Researcher: The target is a thioredoxin, a small redox protein, from a flowering plant. The binder is a nanobody.

Target sequence: MGANFSMVESESGPSRVVIDFSATWCGPCQFIEPTFKELSSKYTNVDFVKIDVDELEAVAQEFAVEAMPTFIFVKKGKVVDKVVGARKDELQTKIEKHRT

Starting nanobody: QVQLQESGGGLVQAGGSLRLSCAASGTTFSIHIMGWYRQAPGKERELVAGILSRSLLLYADSVKSRFTISRDNAKNTVYLQMNSLKPEDTAVYYCAAALASFGSPAYWGQGTQVTVSS

Backbone model:
Amino acid sequence: MGANFSMVESESGPSRVVIDFSATWCGPCQFIEPTFKELSSKYTNVDFVKIDVDELEAVAQEFAVEAMPTFIFVKKGKVVDKVVGARKDELQTKIEKHRT
Amino acid sequence: QVQLQESGGGLVQAGGSLRLSCAASGTTFSIHIMGWYRQAPGKERELVAGILSRSLLLYADSVKSRFTISRDNAKNTVYLQMNSLKPEDTAVYYCAAALASFGSPAYWGQGTQVTVSS
Repeated sequence: MGANFSMVESESGPSRVVIDFSATWCGPCQFIEPTFKELSSKYTNVDFVKIDVDELEAVAQEFAVEAMPTFIFVKKGKVVDKVVGARKDELQTKIEKHRT
Repeated sequence: QVQLQESGGGLVQAGGSLRLSCAASGTTFSIHIMGWYRQAPGKERELVAGILSRSLLLYADSVKSRFTISRDNAKNTVYLQMNSLKPEDTAVYYCAAALASFGSPAYWGQGTQVTVSS
């Protein structure tokens, strides 16, 4: 049973966050990385965060990450969606869905 | 290559406050994520609070509203303000940091003891 966490919106940043849970040994993660970087430049009102699951394993466990890559969408401090796998179109579609 | 040094631990009575500091040195301009973990005797280490991005902070439910994590980039220091302390908060507190360079190891401090007496 994992611990429950509260996400708190910082006063100084965007209220929308996309968290990329990834690993260096993960081929699909490497495949989608250029797309993730491109999207982060395009959607400047969204904060893009990349977490290495091997280095920050406890954080990945708290978000119940079971496969890589997993993208967690946070809006106003709440998880509102996720994408599992290197699904470029789904990633962009969900960023558009949640960016406003 | 990054060194983290915690300070501010000690003995405090229940209801009291402590402020933990974690000073980073070495090549620090690329520190991306910082956080605080704790480990009580006989228990697994648990995440207490984290700064995941400039817009997103994360708190364990057990410490929410009592603890506040903050960061001073000019001093390369992260803080944990701990208010309304309870005996259950007794643990060794560790600072952790991850660099912006993906694939770099996470760095950990040596830990600082916090003891809350009833």

Where does it sit on the target?

Modeller: Across several strands and a neighbouring helix. With sequential numbering along each chain, not an antibody scheme, CDR2 and the adjoining framework pair with the backbone of target Asn4, Ser6, Val8 and Ser10. Binder side chains cover hydrophobic target residues including Met7, Ile51, Leu56 and Phe63, with acidic Asp47 nearby. All structures and binding effects here are computed, so experiments might show something different.

Researcher: The first candidate carries the binder swaps p.His32Gln and p.Ser55Arg. Do they reduce binding?

Modeller: No, predicted binding increases, making this the reference that new candidates are built on and compared with. Binder Gln32 hydrogen-bonds to the backbone of target Phe48 and rests on Val49, which histidine only grazed. Binder Arg55 leaves target Gly13 and Pro14 and forms a salt bridge with Asp47. Either swap could be responsible.

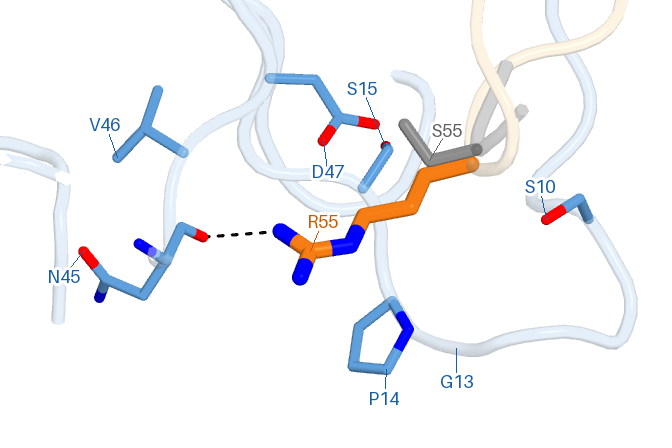
The p.Ser55Arg swap, old side chain gray and new orange, with target residues including Ser10, Pro14 and Asp47 in blue. In every panel, a dashed line is a polar contact in that particular model; a bond that most other predictions lack is treated as absent in the text.

Researcher: Does a candidate with p.Ser53Thr, p.Leu58Gly, p.Tyr59Leu and p.Phe102Tyr outperform the reference?

Modeller: No, it is predicted to underperform badly, with no reliable placement on the target. In the reference, binder Leu58 covers target Phe5 and Met7, and binder Tyr59 lies on target Val8. Glycine would strip away some of that hydrophobic cover, but the four effects cannot be separated.

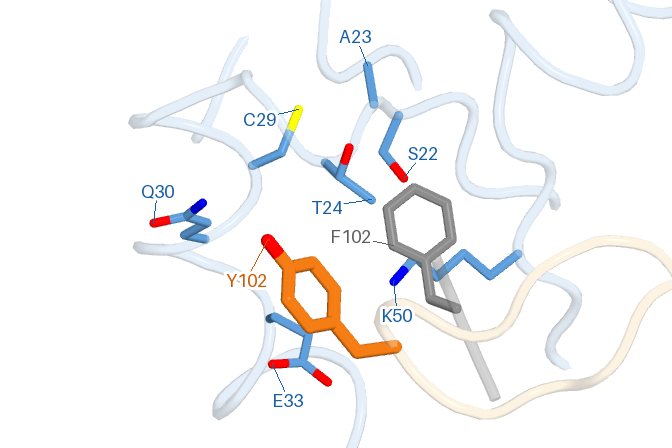
The p.Phe102Tyr swap beside target Ser22, Ala23, Thr24 and Lys50.

Researcher: For binding, do we keep or toss p.Leu52Ile?

Modeller: Toss; modelled binding worsens. Isoleucine settles against target Val49, which leucine only brushed, but binder Arg54 loses its salt bridge to target Asp47 and its hydrogen bond to Ser12. In this version of CDR2, branching near the backbone may disturb the neighbouring polar contacts.

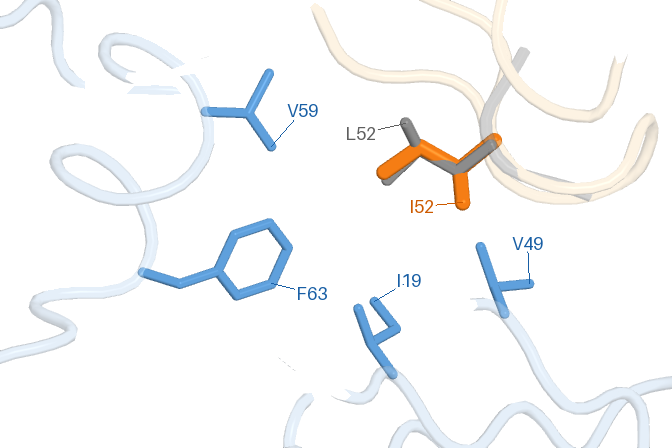
The p.Leu52Ile swap among target Ile19, Val49, Val59 and Phe63.

Researcher: Tag the candidate with p.Ile33Val, p.Ser53Gly, p.Arg55Ser and p.Pro105Lys: better, worse or tie?

Modeller: Better, by prediction, and it becomes the reference. Binder positions 53 and 55 give up their bonds to target Asp47, and Ser55 returns to target Gly13 and Pro14. Binder Val33 releases target Val49, while binder Leu52 now reaches target Ile51 and Val59. Binder Lys105, like the proline, hardly meets target Glu55. Smaller side chains may let the hydrophobic surfaces fit more closely.

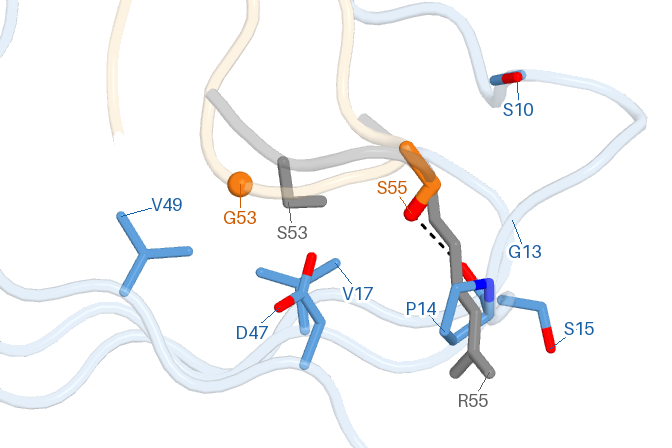
The p.Arg55Ser and p.Ser53Gly swaps near target Gly13, Pro14 and Asp47.

Researcher: Hypothetically, would p.Val33Ile make binding worse or better?

Modeller: Worse, in the prediction. Isoleucine keeps valine's contacts with target Ile51 and Leu56 and adds Val49, but binder Leu52 comes away from target Val59 and Phe63. The extra carbon may prop the surfaces apart. This lone reversal supports Val33 as a contributor to the previous gain.

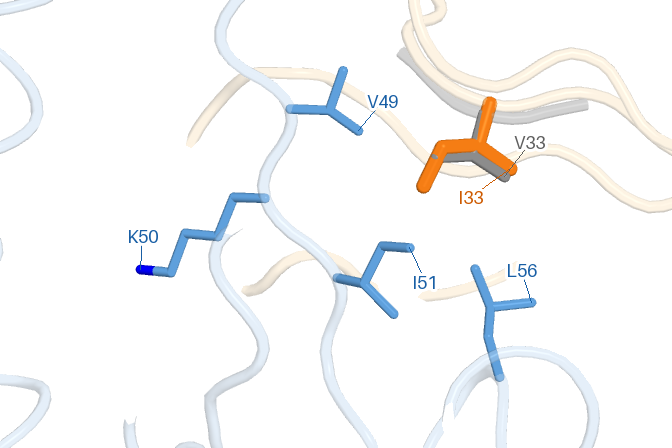
The p.Val33Ile swap against target Val49, Ile51 and Leu56.

Researcher: In brief, what is the expected effect of p.Ser55Asp?

Modeller: Essentially none is expected, so serine stays. Aspartate retains the backbone pairing with target Ser10, exchanging contacts at Gly13 and Pro14 for hydrogen bonds to Ser10 and Ser12. The trade appears roughly even.

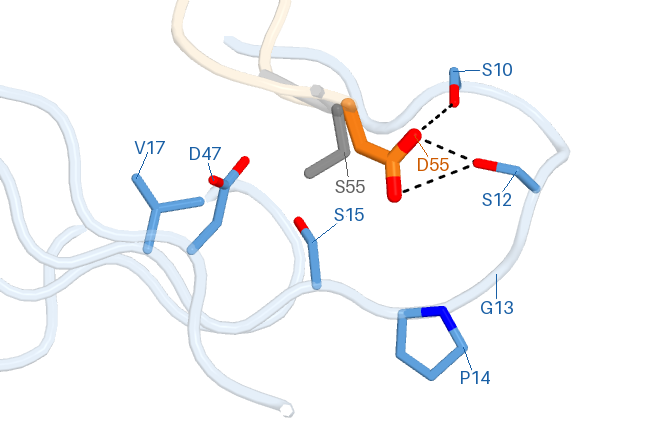
The p.Ser55Asp swap beside target Ser10, Ser12, Gly13 and Pro14.

Researcher: Do p.Leu52Val and p.Leu56Phe together reduce binding?

Modeller: Yes, predicted binding drops sharply. The shorter binder Val52 meets target Ile19 and Val49 instead of Ile51, Val59 and Phe63. Binder Phe56 keeps target Met7 and Val74 and spreads onto Ile19, Phe63 and Gly77. Valine may underfill its space, or the ring may crowd the patch; touching more residues need not mean fitting better.

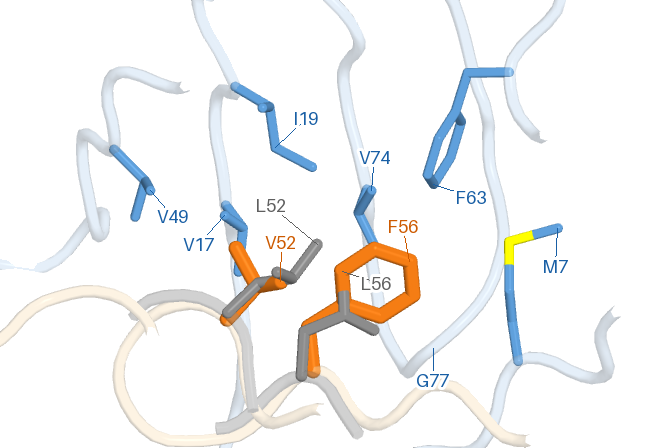
The p.Leu56Phe and p.Leu52Val swaps among target Met7, Ile19, Val49 and Phe63.

Researcher: Does the candidate with p.Gln32Lys and p.Arg54Thr outperform the reference?

Modeller: No, its computed binding is far weaker. Binder Thr54 hydrogen-bonds to target Asp47 but lacks arginine's salt bridge and its contact with Pro14. Binder Lys32 forms its own bridge to target Asp47 while leaving Val49. Supplying the positive charge from another loop apparently does not make up for what is lost.

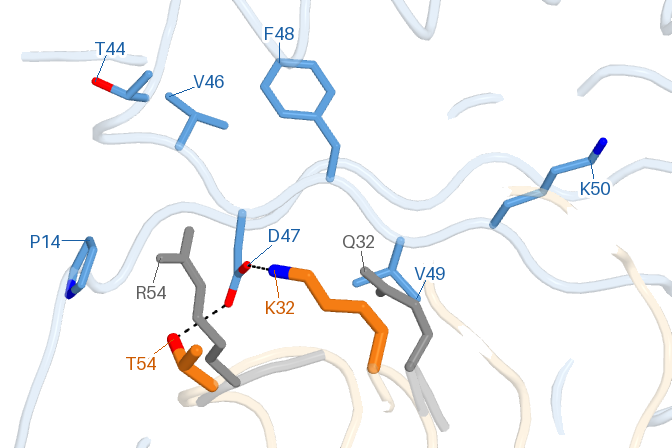
The p.Arg54Thr and p.Gln32Lys swaps around target Pro14, Asp47 and Val49.

Researcher: Keep or toss p.Gln32Leu with p.Ala106Tyr?

Modeller: Toss; predicted binding worsens greatly. Binder Leu32 scarcely reaches target Val49. Binder Tyr106 adds contact with target Asp52 but loses alanine's backbone hydrogen bond to Glu55, and binder Leu52 parts from target Val59 and Phe63. The large ring may lever the binder away, though both swaps could matter.

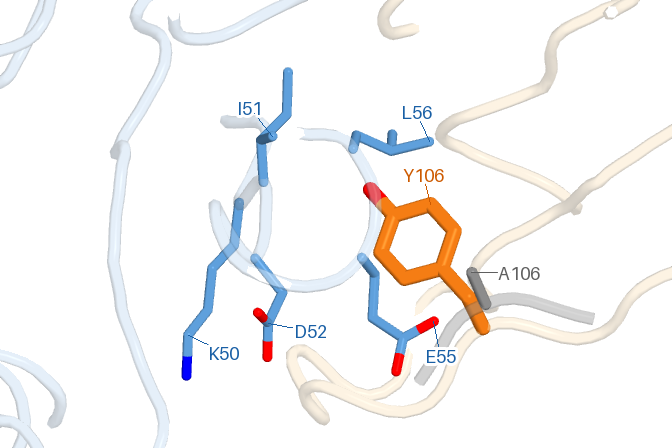
The p.Ala106Tyr swap near target Asp52, Glu55 and Leu56.

Researcher: Is the candidate with p.Leu52Ser and p.Ser55Asp better, worse or a tie?

Modeller: Much worse, as modelled, and no trustworthy bound arrangement emerges. Since p.Ser55Asp alone is neutral, suspicion falls on binder Ser52. A small polar side chain is probably a poor substitute for leucine against target Ile51, Val59 and Phe63.

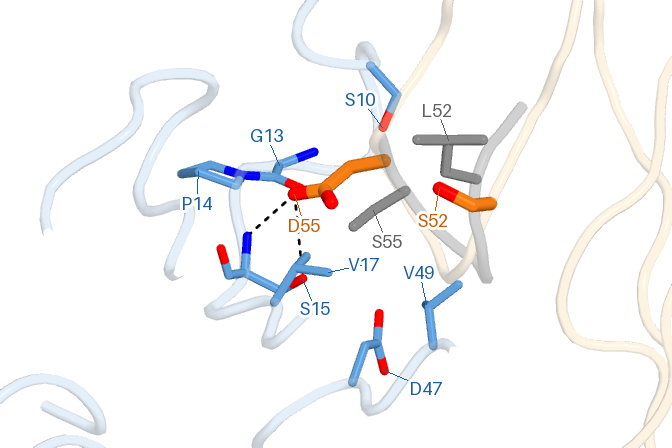
The p.Ser55Asp and p.Leu52Ser swaps with target Ser10, Pro14, Asp47 and Val49.

Researcher: Would combining p.Leu52Gly, p.Leu56Ile, p.Leu57Tyr and p.Tyr59Arg make binding worse or better?

Modeller: Far worse is the prediction, with a position too uncertain to read new contacts. Glycine removes the hydrophobic side chain at binder position 52, a plausible cause. But binder Leu57 and Tyr59, which both lie against target Val8 along the paired strand, change too.

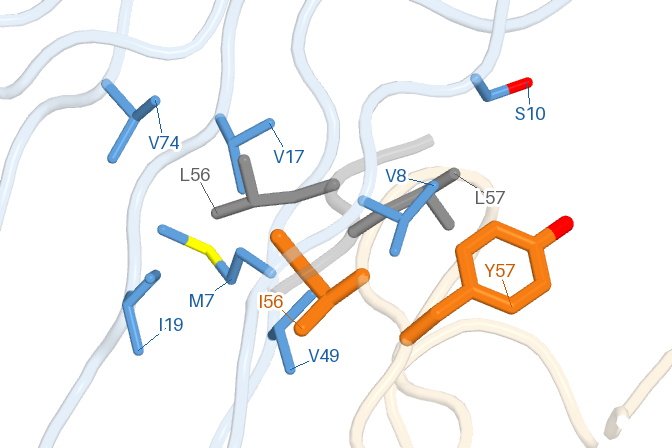
The p.Leu56Ile and p.Leu57Tyr swaps beside target Met7, Val8 and Val74.

Researcher: What effect on binding should I expect from p.Gly53Tyr?

Modeller: It is expected to diminish binding severely, leaving no dependable model of the complex. Binder Gly53 sits just within reach of target Asp47 and Val49. There may be no room for a ring, or the loop may need a shape that small residues adopt more easily.

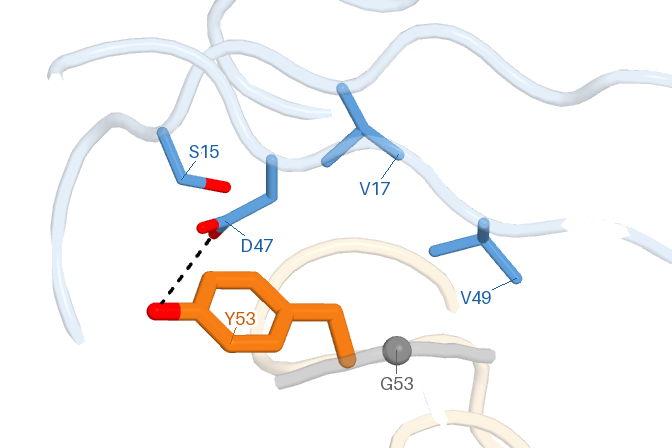
The p.Gly53Tyr swap near target Ser15, Val17, Asp47 and Val49.

Researcher: Do p.Gln32His and p.Leu99Gly reduce binding?

Modeller: Yes, they reduce predicted binding. Binder His32 exchanges glutamine's contact with target Val49 for a hydrogen bond to the Phe48 backbone, and binder Ala106 loses target Leu56. Binder position 99 has no lasting target contact either way. Glycine might loosen CDR3, but the contacts do not settle the cause.

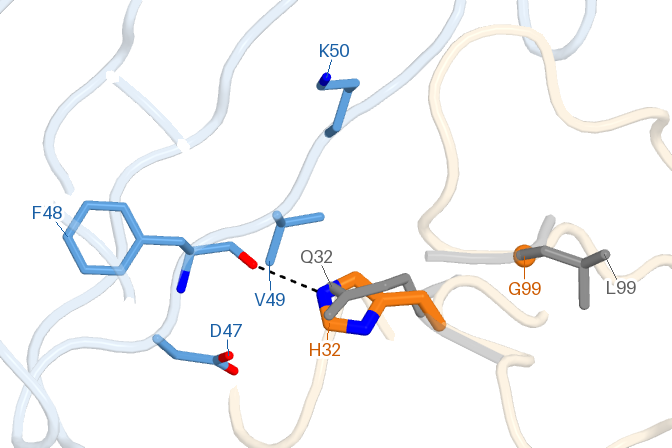
The p.Gln32His and p.Leu99Gly swaps with target Phe48, Val49 and Lys50.

Researcher: Does the candidate with p.Gln32Tyr and p.Leu52Trp beat the reference?

Modeller: No, it is predicted to fall far short. Binder Trp52 keeps leucine's partners and adds target Ile19, while binder Tyr32 only skims target Val49. Binder Val33 loses target Leu56, and binder Ala106 loses its hydrogen bond to target Glu55. The added bulk may displace the surrounding interface.

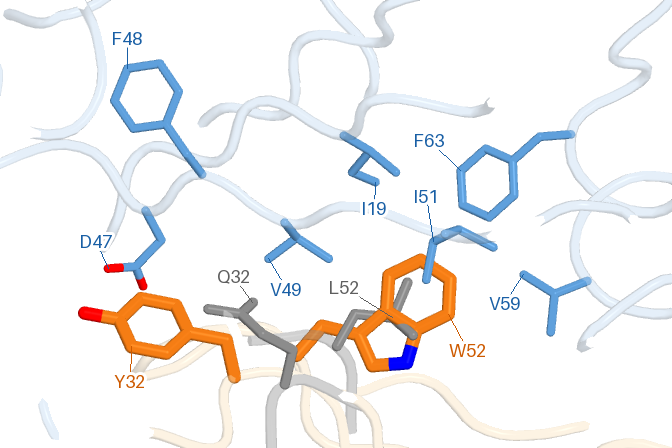
The p.Leu52Trp and p.Gln32Tyr swaps among target Ile19, Val49, Ile51 and Phe63.

Researcher: On the present reference, keep or toss p.Leu52Ile?

Modeller: Keep; predicted binding improves, and this is the new reference. Binder Ile52 holds target Ile51 and Phe63, gives up Val59, and gains Ile19 and Val49. Binder Ser104 also meets target Asp52. The same swap hurt earlier, when binder positions 33, 53, 55 and 105 differed, so the present surroundings probably accommodate its branched shape better.

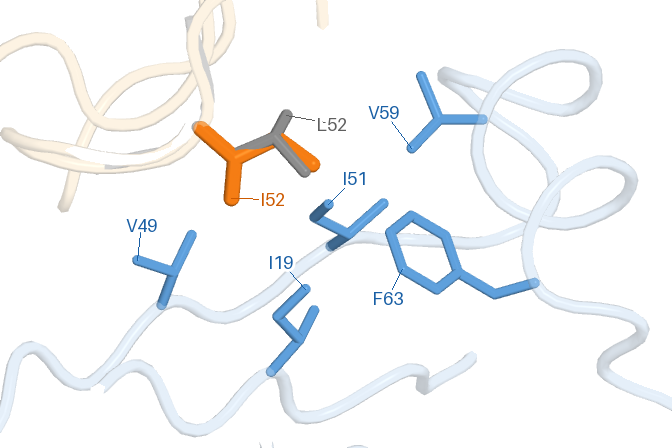
The p.Leu52Ile swap among target Ile19, Val49, Ile51, Val59 and Phe63.

Researcher: How would you tag p.Gln32His, p.Val33Thr, p.Ile52Leu and p.Lys105Pro together: better, worse or tie?

Modeller: Worse, by a wide predicted margin. Binder Thr33 resembles valine in shape but loses its firm contact with target Ile51 and Leu56, perhaps because a hydroxyl suits that oily surface poorly. Binder Leu52 surrenders target Ile19 and Val49, reversing a favorable swap. Each change's share is unknown.

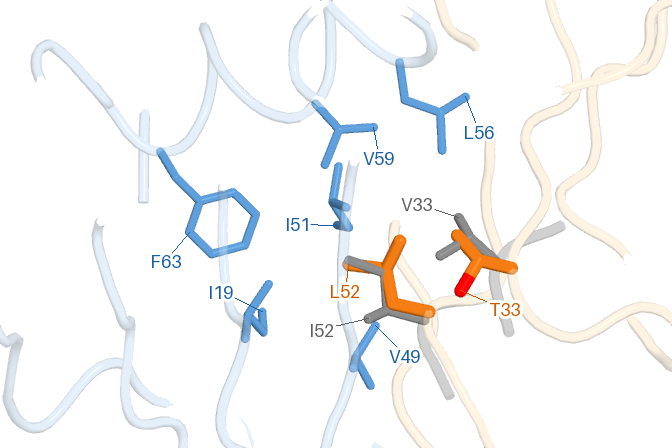
The p.Ile52Leu and p.Val33Thr swaps against target Ile19, Val49, Ile51 and Leu56.

Researcher: Would p.Phe29Ser make the binder worse or better?

Modeller: Neither, by prediction, so the reference stands. Neither side chain makes sustained contact with the target. Binder Gln32 gains hydrogen bonds to the backbone of target Phe48 and Lys50, while binder Ile52 and Leu58 lose some hydrophobic contact. These shifts may cancel.

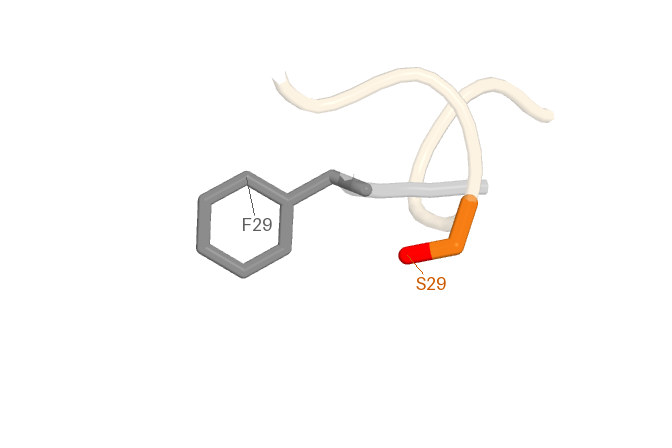
The p.Phe29Ser swap, with no target residue close enough to draw.

Researcher: Briefly, what should p.Leu56Ile do to binding?

Modeller: No appreciable effect is expected, and leucine stays. Binder Ile56 keeps target Met7 and Val74 and adds Val17 and Ile19. This spot seems to accept either aliphatic shape.

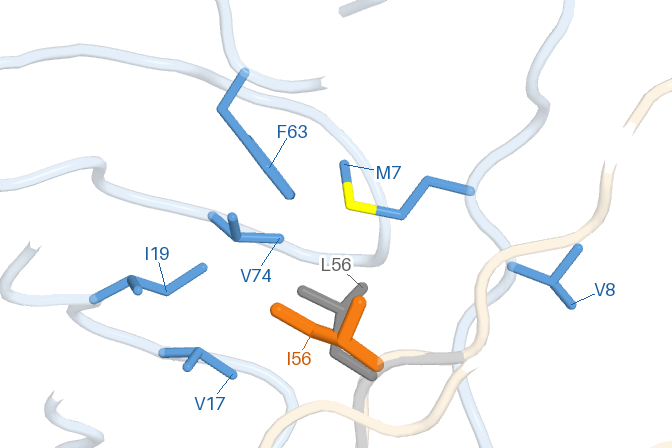
The p.Leu56Ile swap beside target Met7, Val17, Ile19 and Val74.

Researcher: Which design comes out best overall?

Modeller: The one carrying p.His32Gln, p.Ile33Val, p.Leu52Ile, p.Ser53Gly and p.Pro105Lys. It is predicted to bind far better than the start, with a confidently modelled interface.

Final sequence: QVQLQESGGGLVQAGGSLRLSCAASGTTFSIQVMGWYRQAPGKERELVAGIIGRSLLLYADSVKSRFTISRDNAKNTVYLQMNSLKPEDTAVYYCAAALASFGSKAYWGQGTQVTVSS

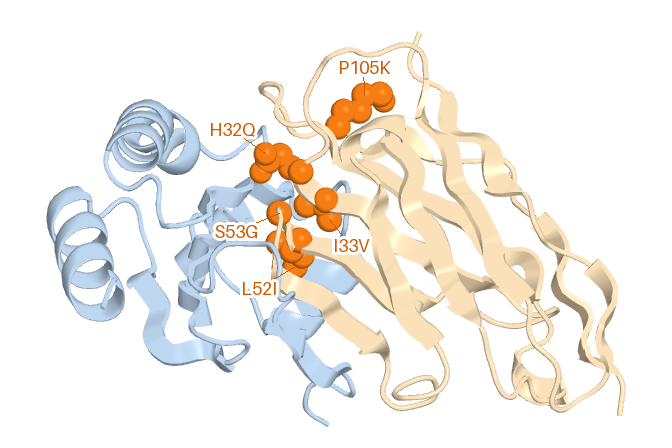
The whole final complex, target pale blue and binder pale orange, with side chains that differ from the start as orange spheres.

Researcher: What does this target want from a binder?

Modeller: The predictions favor backbone pairing beside a closely fitted hydrophobic patch. Binder residues 55, 57, 59 and 61 pair with target Ser10, Val8, Ser6 and Asn4. The patch suits medium aliphatic side chains: binder Val33 on target Ile51 and Leu56, binder Leu58 on target Met7 and Phe63, and leucine or isoleucine at binder 56. Binder Ile52 fits target Ile19, Val49, Ile51 and Phe63, though its advantage depends on its surroundings.

At the rim, the favored binder has Gln32, a small Gly53, Arg54 bridging to target Asp47, and Ala106 bonding through its backbone to target Glu55. Serine and aspartate perform alike at binder 55.

The predictions argue against tyrosine at binder 53 and isoleucine in place of Val33. Less certainly, because these came with other swaps, they disfavor small, polar or very bulky residues at binder 52, threonine at 33 or 54, and aromatic rings at 56 or 106.